Researcher: The target is adenine phosphoribosyltransferase from Micrococcales: MIKPVDSSLPLEEQIPAACAQIQDYPKEGILFYDVTTLFANPQVFRASMEELAQRFEGQFDIVAGVEARGFLMASAIAYIAGTGVMTVRKAGKLPRDTYMKEYSLEYGQAAIEIHKDDIPAGSRVLIVDDLLATGGTLEAATHLMEMADLKVAGIGVLLELEGLGGREILAGHRLEALSLVAE

The starting binder is a nanobody, numbered sequentially like the target: ELQLVESGGGLVQAGGSLTVSCAASGFTLSRYYVGWSRQAPGKERELVAAITIRGKTYYADTVKGRFTISRDNAKNTLYLQMNSLKPEDTAMYYCAADNIYQSIDYDDYEEYWGQGTQVTVSG

This is the structural model for those sequences.
Amino acid sequence: MIKPVDSSLPLEEQIPAACAQIQDYPKEGILFYDVTTLFANPQVFRASMEELAQRFEGQFDIVAGVEARGFLMASAIAYIAGTGVMTVRKAGKLPRDTYMKEYSLEYGQAAIEIHKDDIPAGSRVLIVDDLLATGGTLEAATHLMEMADLKVAGIGVLLELEGLGGREILAGHRLEALSLVAE
Amino acid sequence: ELQLVESGGGLVQAGGSLTVSCAASGFTLSRYYVGWSRQAPGKERELVAAITIRGKTYYADTVKGRFTISRDNAKNTLYLQMNSLKPEDTAMYYCAADNIYQSIDYDDYEEYWGQGTQVTVSG
């Protein structure tokens, strides 16, 4: 369902307004920002993707989307910028040889992968995802790029959850968040 | 190595109070979704209370107003203060933590459970 959004607002206010906000999902007490309603909103989706592309204009050769909603963002930004797309997926989803990175931000174990040798060494990668919470997935994605001899041009997200430490973990990289949400 | 160890269970009279605690080692509780679940004999495990990474609390309707969840970050310990206890609160109480905030798309997160502490409310 497309949410009406006041287009006269600054983009950083339009973005959270375009997201469906689902209380107690996926677990009790969590307020989930569902970006799929933003993706279905033609004005906010276009403005958001153009803004991320503009902020990094001239600085990247390819866009890496993090599974799964980052794929949609990466496709749109790459189309605007005239680049290609690569995918960062959960381990075990890719069919050919991969670089894999397990990440543990203190207490969790997860793994993500990219294909070996698909992208020329030295290529500059813009990494995109919908949400920055604690930063573990995006940090692991930066390490995957280094393993593949790629240069991280930066990280772009629609929403940053304030106070969860994600920006601090990513402090070695340029991070552009289109909206900062408290709480 | 991740560990959650519950303690403080026991026998208590109806109308009484009890605090159970959960000491975490190998991780920082404040970076996780953490909570208490309970399982009475012959019943499914049910979430009783939770506290989000942002500190927002949730309570099941059956305990709201009587139970209080809290987290002591300095001691890396989760608490459940249970007041006005009823016989139907009798259950094994489990501490749990999950890494949902670190998971991809809030999907495929891992849950870590303690062994539980028995709370028995008589009378």

Modeller: All structures and effects on binding described here come from computation, not measurement.

Researcher: The first trial makes Y58F and D105N. The binder's Tyr58 rests against target Glu28, and its Asp105 forms a salt bridge with target Arg69. What happens?

Modeller: The ranking is about the same, so the starting design stays. Phe58 still meets Glu28, while Asn105 hydrogen-bonds to the backbone of target Glu67. Neither the hydroxyl nor that salt bridge seems essential, though the edits could offset each other.

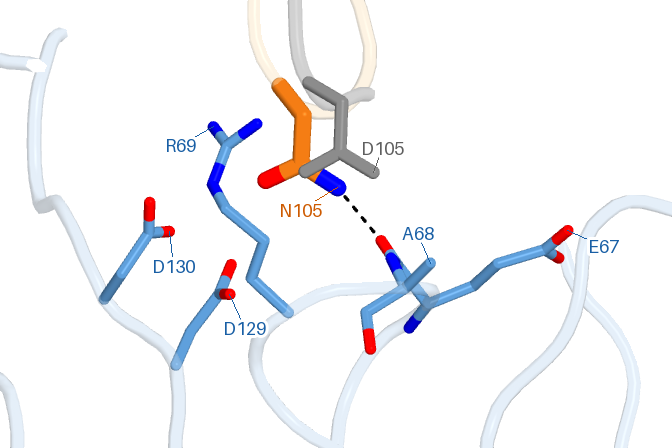
D105N near target Glu67 and Arg69, with the old side chain gray, the new one orange and target residues blue. The close-ups each come from a single predicted structure, whose polar contacts are dashed; the text goes by what most predictions agree on, which may be fewer bonds.

Researcher: What about F27L with T52Y? Binder Phe27 lies against target Tyr107, and Thr52 in CDR2 against target Gly29.

Modeller: Predicted affinity is far lower, and both edits are dropped. No reliable pose emerges, so the new contacts are unknown. One possibility is that tyrosine is too bulky for a position so close to the target's backbone.

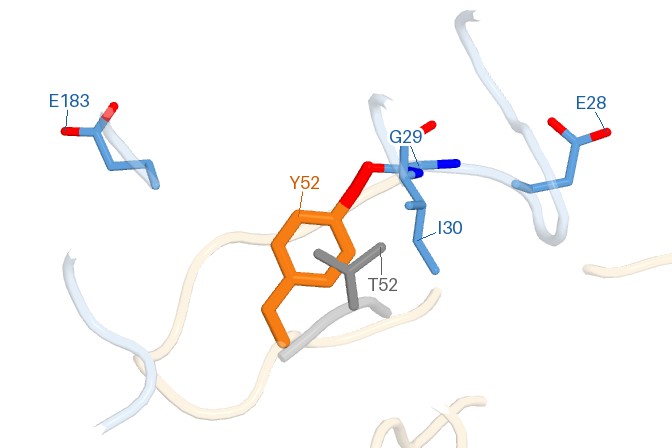
T52Y beside target Glu28, Gly29 and Ile30.

Researcher: Next come Y33E and Y109Q. Tyr33 in CDR1 contacts target Lys27, Glu28 and Ile30 and hydrogen-bonds to the Glu28 backbone. Binder Tyr109 also touches Lys27.

Modeller: This ranks far worse and is set aside, with no dependable placement of the binder. Two rings leave the same target loop, and glutamate near Glu28 could add repulsion, but the effects cannot be separated.

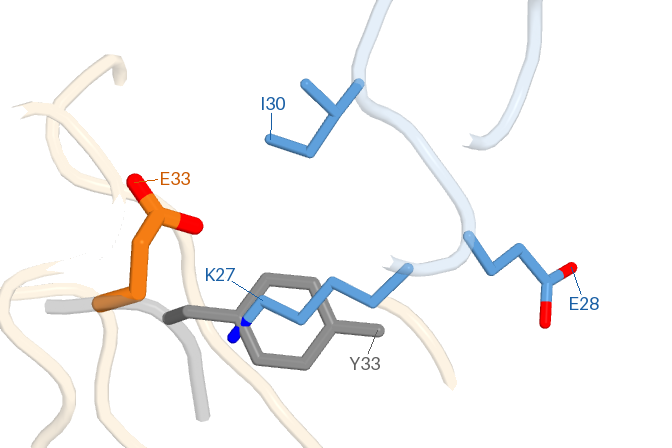
Y33E with target Lys27, Glu28 and Ile30.

Researcher: And F27I with Q102Y? Binder Phe27 touches target Tyr107. Gln102 in CDR3 meets target Leu105 and Thr134, and its backbone hydrogen-bonds to Thr137.

Modeller: Predicted affinity hardly moves, and neither edit is kept. Ile27 now touches target Glu106, and Tyr102 retains only the contact with Thr134. The ring's broad surface may compensate for what is lost.

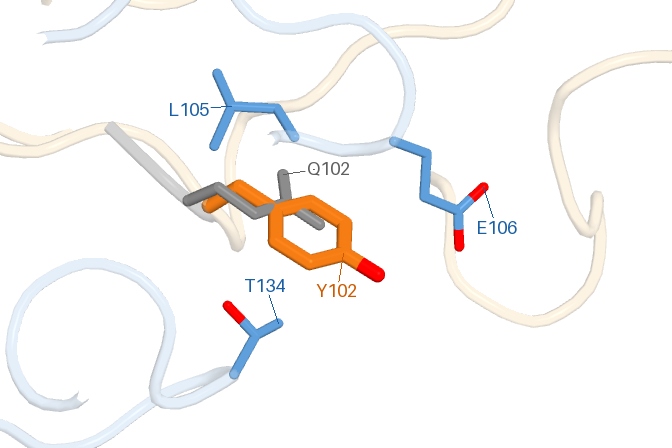
Q102Y near target Leu105, Glu106 and Thr134.

Researcher: How do D98S and N99D fare in CDR3? Asp98 forms a salt bridge with target Lys27, while Asn99 has no consistent target contact.

Modeller: They are predicted to strengthen binding, giving a new best design so far. Ser98 only grazes Lys27, Asp99 has no steady partner, and binder Phe27 loses target Tyr107. These contacts do not explain the gain. Moving the negative charge along by one residue might favor a useful loop shape.

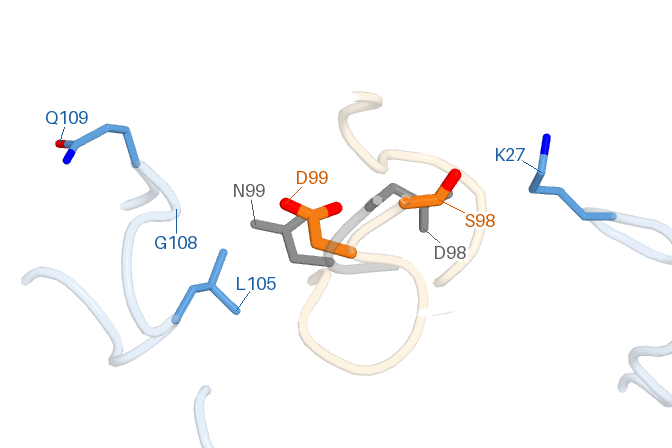
D98S and N99D with target Lys27, Leu105, Gly108 and Gln109.

Researcher: On that design, what do Y32G and I104M do? Binder Tyr32 brushes target Glu106 and Tyr107. Ile104 in CDR3 leans on target Lys90, with a hydrogen bond from its backbone to target Tyr103.

Modeller: The pair ranks higher and is carried forward. Met104 lies against target Leu131, Ala133 and Leu161, and its backbone bonds to Arg69. Gly32 has no steady contact, and binder Thr28 loses its bonds to Glu106, but binder Tyr101 gains contact with target Ile30 and a backbone bond to Thr134. Flexible methionine plausibly suits the hydrophobic patch, although Y32G may contribute too.

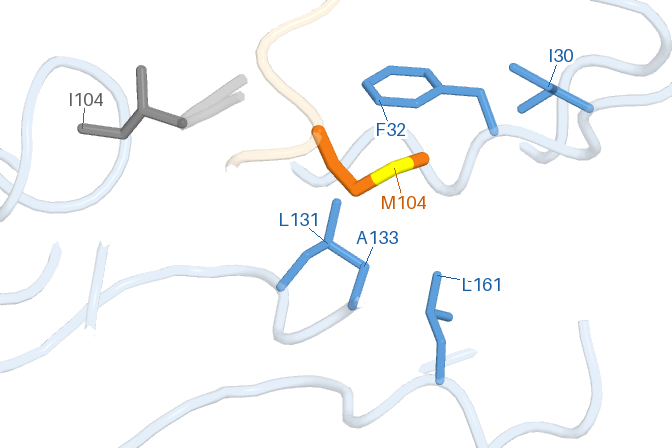
I104M, with the old binder laid onto the new pose, near target Leu131, Ala133 and Leu161.

Researcher: Take Y33W with E111Q. Binder Tyr33 spans target Lys27, Glu28 and Ile30, and binder Glu111 forms a salt bridge with Lys27.

Modeller: It ranks about level, so the best design so far is unchanged. Trp33 keeps Lys27, Ile30 and the hydrogen bond to the Glu28 backbone, while Gln111 hydrogen-bonds to Lys27. Each replacement seems to preserve enough of the original chemistry: an aromatic donor and a polar partner for lysine.

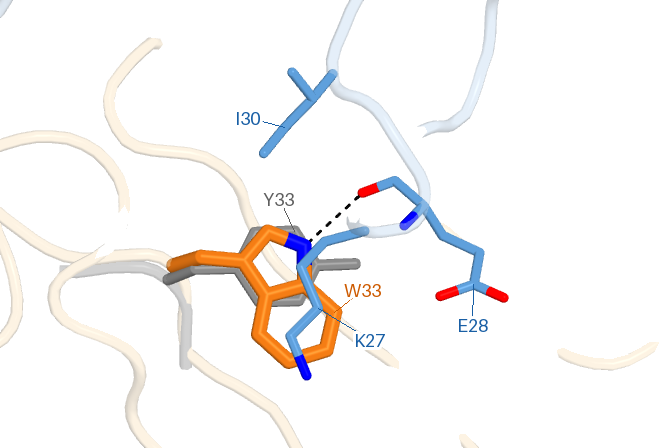
Y33W beside target Lys27, Glu28 and Ile30.

Researcher: What of S98Q and M104W? In the current pose, binder Ser98 contacts target Lys27, and Met104 sits among target Leu131, Ala133 and Leu161.

Modeller: This is expected to be a weaker binder, and it is not kept. Gln98 still meets Lys27, though binder Glu111 loses its close packing there. Trp104 keeps both leucines and the Arg69 bond, and trades Ala133 for target Phe32. The rigid ring may fit less well than methionine, or glutamine may crowd the lysine.

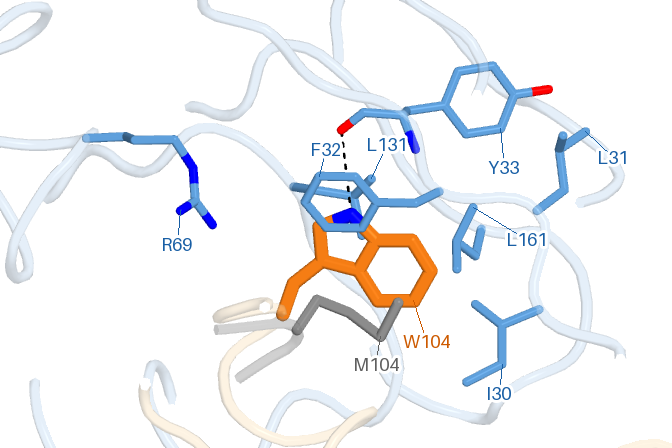
M104W among target Phe32, Arg69, Leu131 and Leu161.

Researcher: Now T52L and D99G. Binder Thr52 rests on target Gly29, and Asp99 only skims target Ala110.

Modeller: The design ranks far lower and is discarded. Leu52 reaches target Ile30 as well as Gly29, and Gly99 brushes target Glu106 and Tyr107. The pose shifts: despite some new contacts, binder Tyr101 loses a backbone bond to target Thr134, and Met104 leaves target Leu131 and Ala133. Extra bulk at 52 or a looser CDR3 could be responsible.

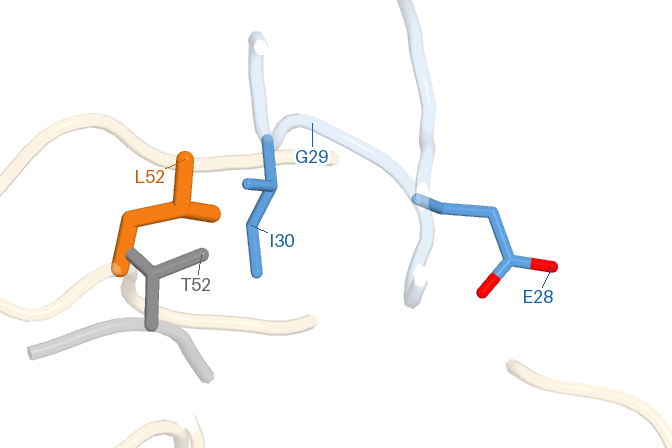
T52L with target Glu28, Gly29 and Ile30.

Researcher: What follows from Q102T with D108I? Binder Gln102 now touches target Tyr103 and Gly136 and hydrogen-bonds to Thr134 and Thr137. Binder Asp108 holds target Lys90 through a salt bridge and a backbone hydrogen bond.

Modeller: Predicted affinity is lower, so neither stays. Thr102 touches target Tyr103, Leu105 and Gly136 and bonds to Tyr107 instead of the threonines. Ile108 merely rests against Lys90. Giving up polar interactions at either site probably costs more than the new contacts return.

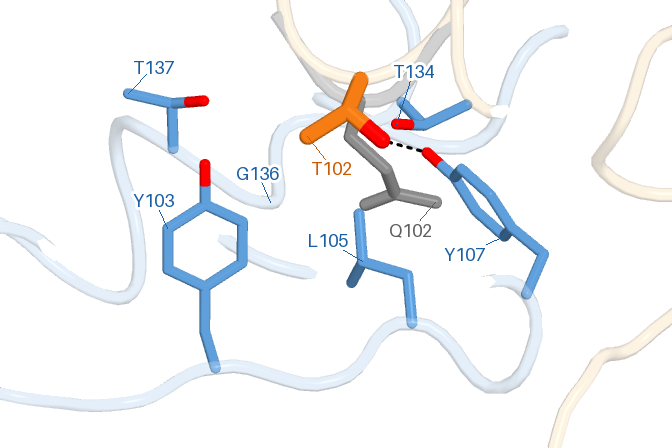
Q102T near target Tyr103, Tyr107, Thr134 and Thr137.

Researcher: In CDR2, how about R54H and Y58S? Arg54 hydrogen-bonds to the backbones of target Glu162 and Ala182 and lies along Leu164 and Glu183. Tyr58 touches target Glu28.

Modeller: They are predicted to weaken binding and are left out. Ser58 still touches Glu28, but His54 contacts and hydrogen-bonds to Glu183 alone. Histidine likely lacks the reach to bridge those backbone carbonyls, and serine offers less surface than a ring.

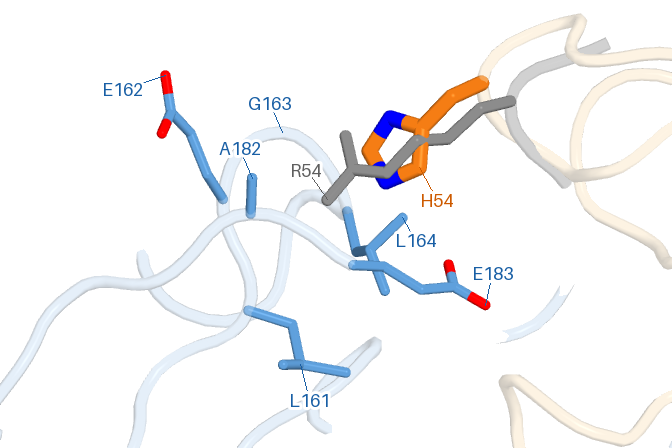
R54H with target Glu162, Leu164, Ala182 and Glu183.

Researcher: Consider Y33L with D105Y. Binder Tyr33 covers target Lys27, Glu28 and Ile30, and Asp105 pairs with target Arg69.

Modeller: That ranks much worse, yields no trustworthy pose and is dropped. Leucine cannot donate the side-chain hydrogen bond that tyrosine and tryptophan give the Glu28 backbone. Since asparagine is tolerated at 105, any harm there may come more from bulk than from lost charge.

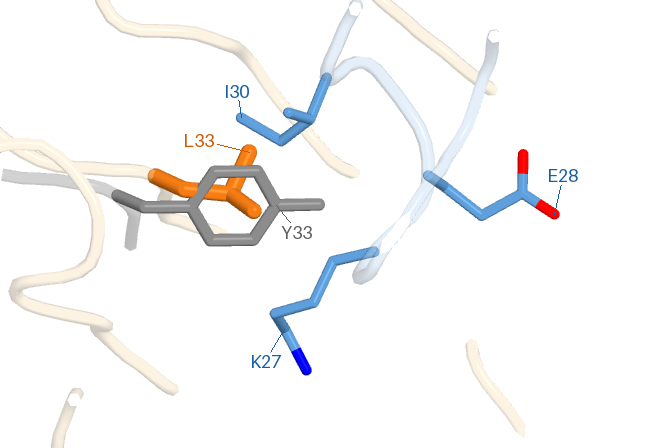
Y33L near target Lys27, Glu28 and Ile30.

Researcher: And R31H with I100T? Arg31 in CDR1 touches target Thr134, while Ile100 in CDR3 sits against target Pro26 and Ile30.

Modeller: A far weaker binder is expected, so the best design so far stands. The complex is too uncertain to show new contacts. Threonine may be too small and polar for that hydrophobic spot, though losing arginine could also matter.

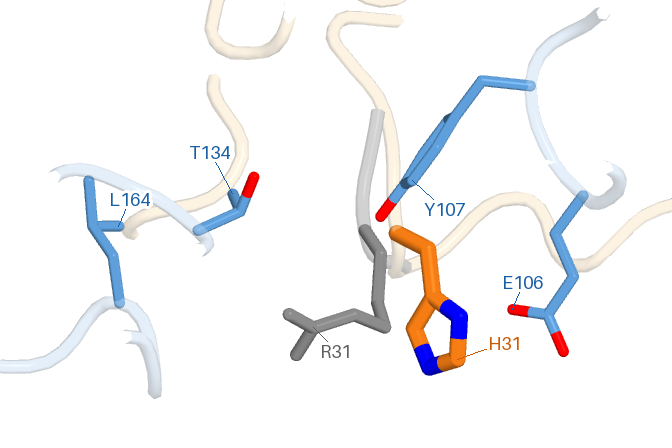
R31H with target Glu106, Tyr107, Thr134 and Leu164.

Researcher: What do F27Y and Y101L give? Binder Phe27 just grazes target Leu105. Binder Tyr101 lies on target Ile30, and its backbone hydrogen-bonds to Thr134.

Modeller: Predicted affinity is much lower, and both are rejected. Tyr27 gains target Glu106 and Tyr107, but Leu101 loses Ile30 and part of the bonding to Thr134. Binder Arg54 also loses target Leu164 and Ala182, and Met104 loses target Leu131. The ring at 101 may help seat the surrounding interface.

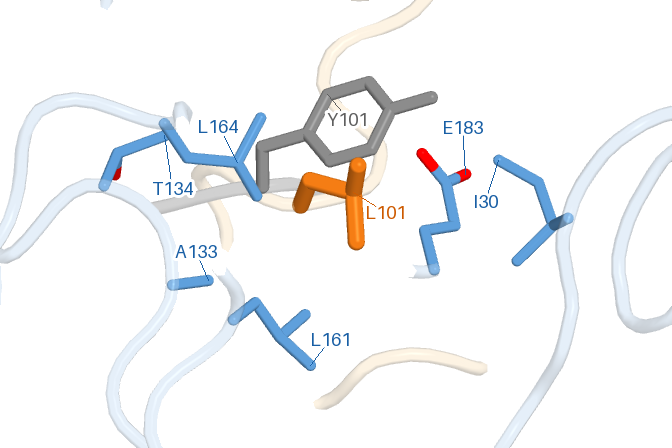
Y101L among target Ile30, Ala133, Thr134 and Leu164.

Researcher: Then Y101Q with E111M? Binder Tyr101 links target Ile30 and Thr134, and Glu111 has its salt bridge to target Lys27.

Modeller: This ranks far lower and is not adopted. No credible pose is available to inspect. The result fits a need for the ring at 101, but methionine at 111 also removes a polar partner for Lys27, which glutamine preserves.

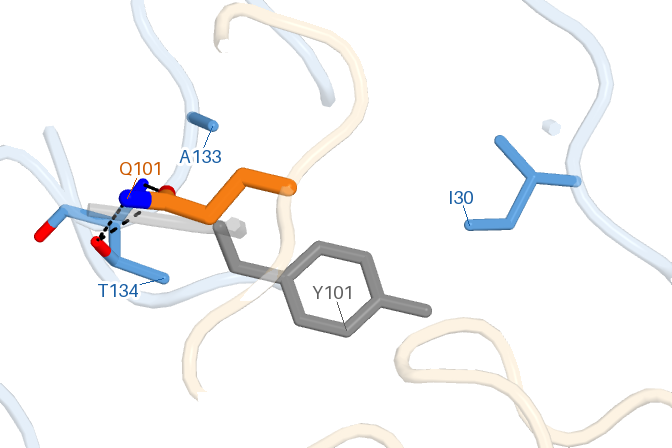
Y101Q beside target Ile30, Ala133 and Thr134.

Researcher: How about Q102E and Y106V? Binder Gln102 touches target Tyr103 and Gly136 and bonds to Thr134 and Thr137. Binder Tyr106 rests against target Tyr25, Pro26 and Phe32.

Modeller: Predicted affinity is higher, and this becomes the best design so far. Glu102 keeps those partners, adds target Ser104, and makes further hydrogen bonds with Thr134 and Gly136. Val106 retains tyrosine's neighbors. Elsewhere, binder Met104 loses target Leu161, and Asp105 its bridge to target Arg69. Backbone amides in a glycine-rich loop often welcome an anion, which may favor glutamate, though valine could share the credit.

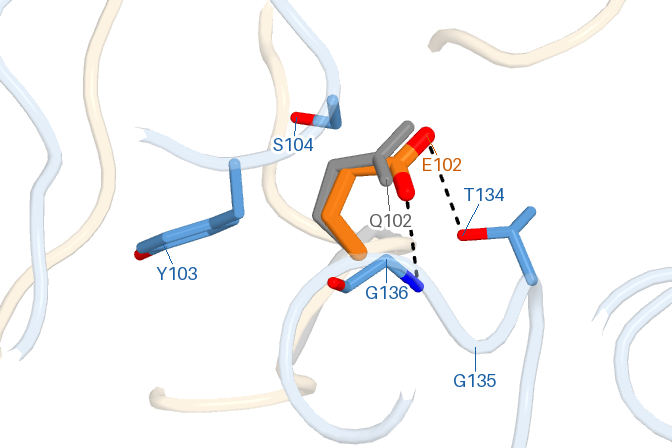
Q102E with target Tyr103, Ser104, Thr134, Gly135 and Gly136.

Researcher: From there, what about D107L and E111W? Binder Asp107 lightly touches target Tyr25, and Glu111 pairs with target Lys27.

Modeller: They are predicted to weaken binding greatly, so neither is retained. Leu107 has no steady contact, and Trp111 lies against Lys27 without a salt bridge. Binder Tyr109 loses Lys27, and at target Thr134, binder Glu102 loses a bond while Arg31 gains one. Tryptophan may disturb the arrangement around the lysine, and leucine may be left exposed.

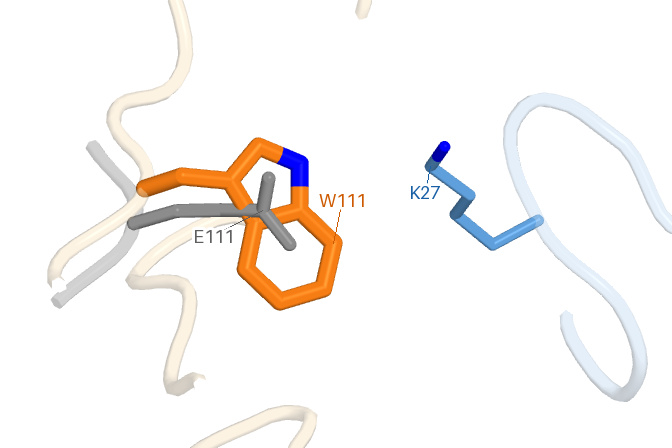
E111W beside target Lys27.

Researcher: And D99L with V106L? Binder Asp99 skims target Leu105 and Ala110, while Val106 contacts target Tyr25, Pro26 and Phe32.

Modeller: The pair ranks far worse and is dropped. Leu106 keeps the same neighbors and Leu99 brushes target Tyr107, but binder Tyr101 and Glu102 lose backbone bonds around target Thr134 and Thr137. As with D99G, removing the aspartate may unsettle CDR3, though neither trial isolates it.

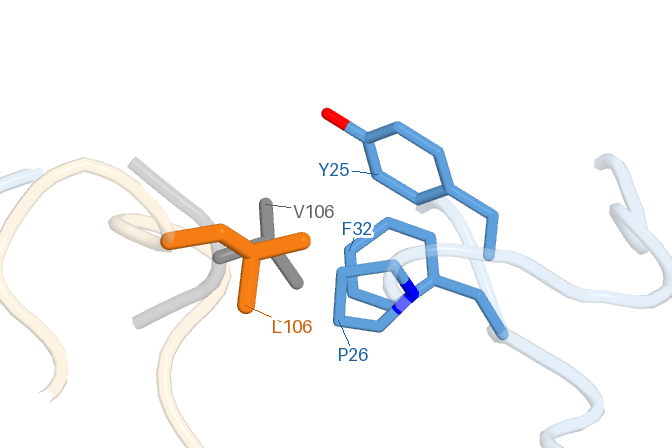
V106L near target Tyr25, Pro26 and Phe32.

Researcher: Which design is best overall?

Modeller: The one carrying Y32G, D98S, N99D, Q102E, I104M and Y106V. It ranks far better than the start, with moderate confidence in its predicted interface.

Its sequence is: ELQLVESGGGLVQAGGSLTVSCAASGFTLSRGYVGWSRQAPGKERELVAAITIRGKTYYADTVKGRFTISRDNAKNTLYLQMNSLKPEDTAMYYCAASDIYESMDVDDYEEYWGQGTQVTVSG

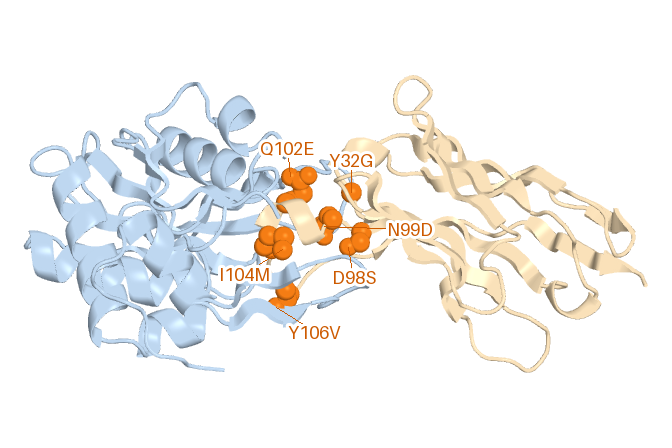
The whole final complex, with the target pale blue, the binder pale orange and side chains that differ from the start as orange spheres.

Researcher: What does this target want from a binder?

Modeller: The edits come in pairs, so preferences at single positions are inferences. The predictions favor a CDR3 whose backbone bonds to the target loop from Thr134 to Thr137, with tyrosine at binder position 101 and glutamate at 102. They favor flexible, hydrophobic methionine at 104 against target Leu131 and Ala133, and nonpolar side chains at 100 and 106 around target Pro26, where valine suffices at 106. Binder Asp99 seems worth keeping despite its scant contact.

Around that core, they favor an aromatic hydrogen-bond donor at binder position 33 for the target's Glu28 backbone, arginine at 54 for the backbones of target Glu162 and Ala182, aspartate at 108 by target Lys90, and glutamate or glutamine at 111 for target Lys27. They disfavor designs that enlarge position 52, put tryptophan at 104, remove the rings at 33 or 101, or make 108 or 111 hydrophobic. Added surface contact does not appear to make up for disturbing the backbone bond between binder Tyr101 and target Thr134.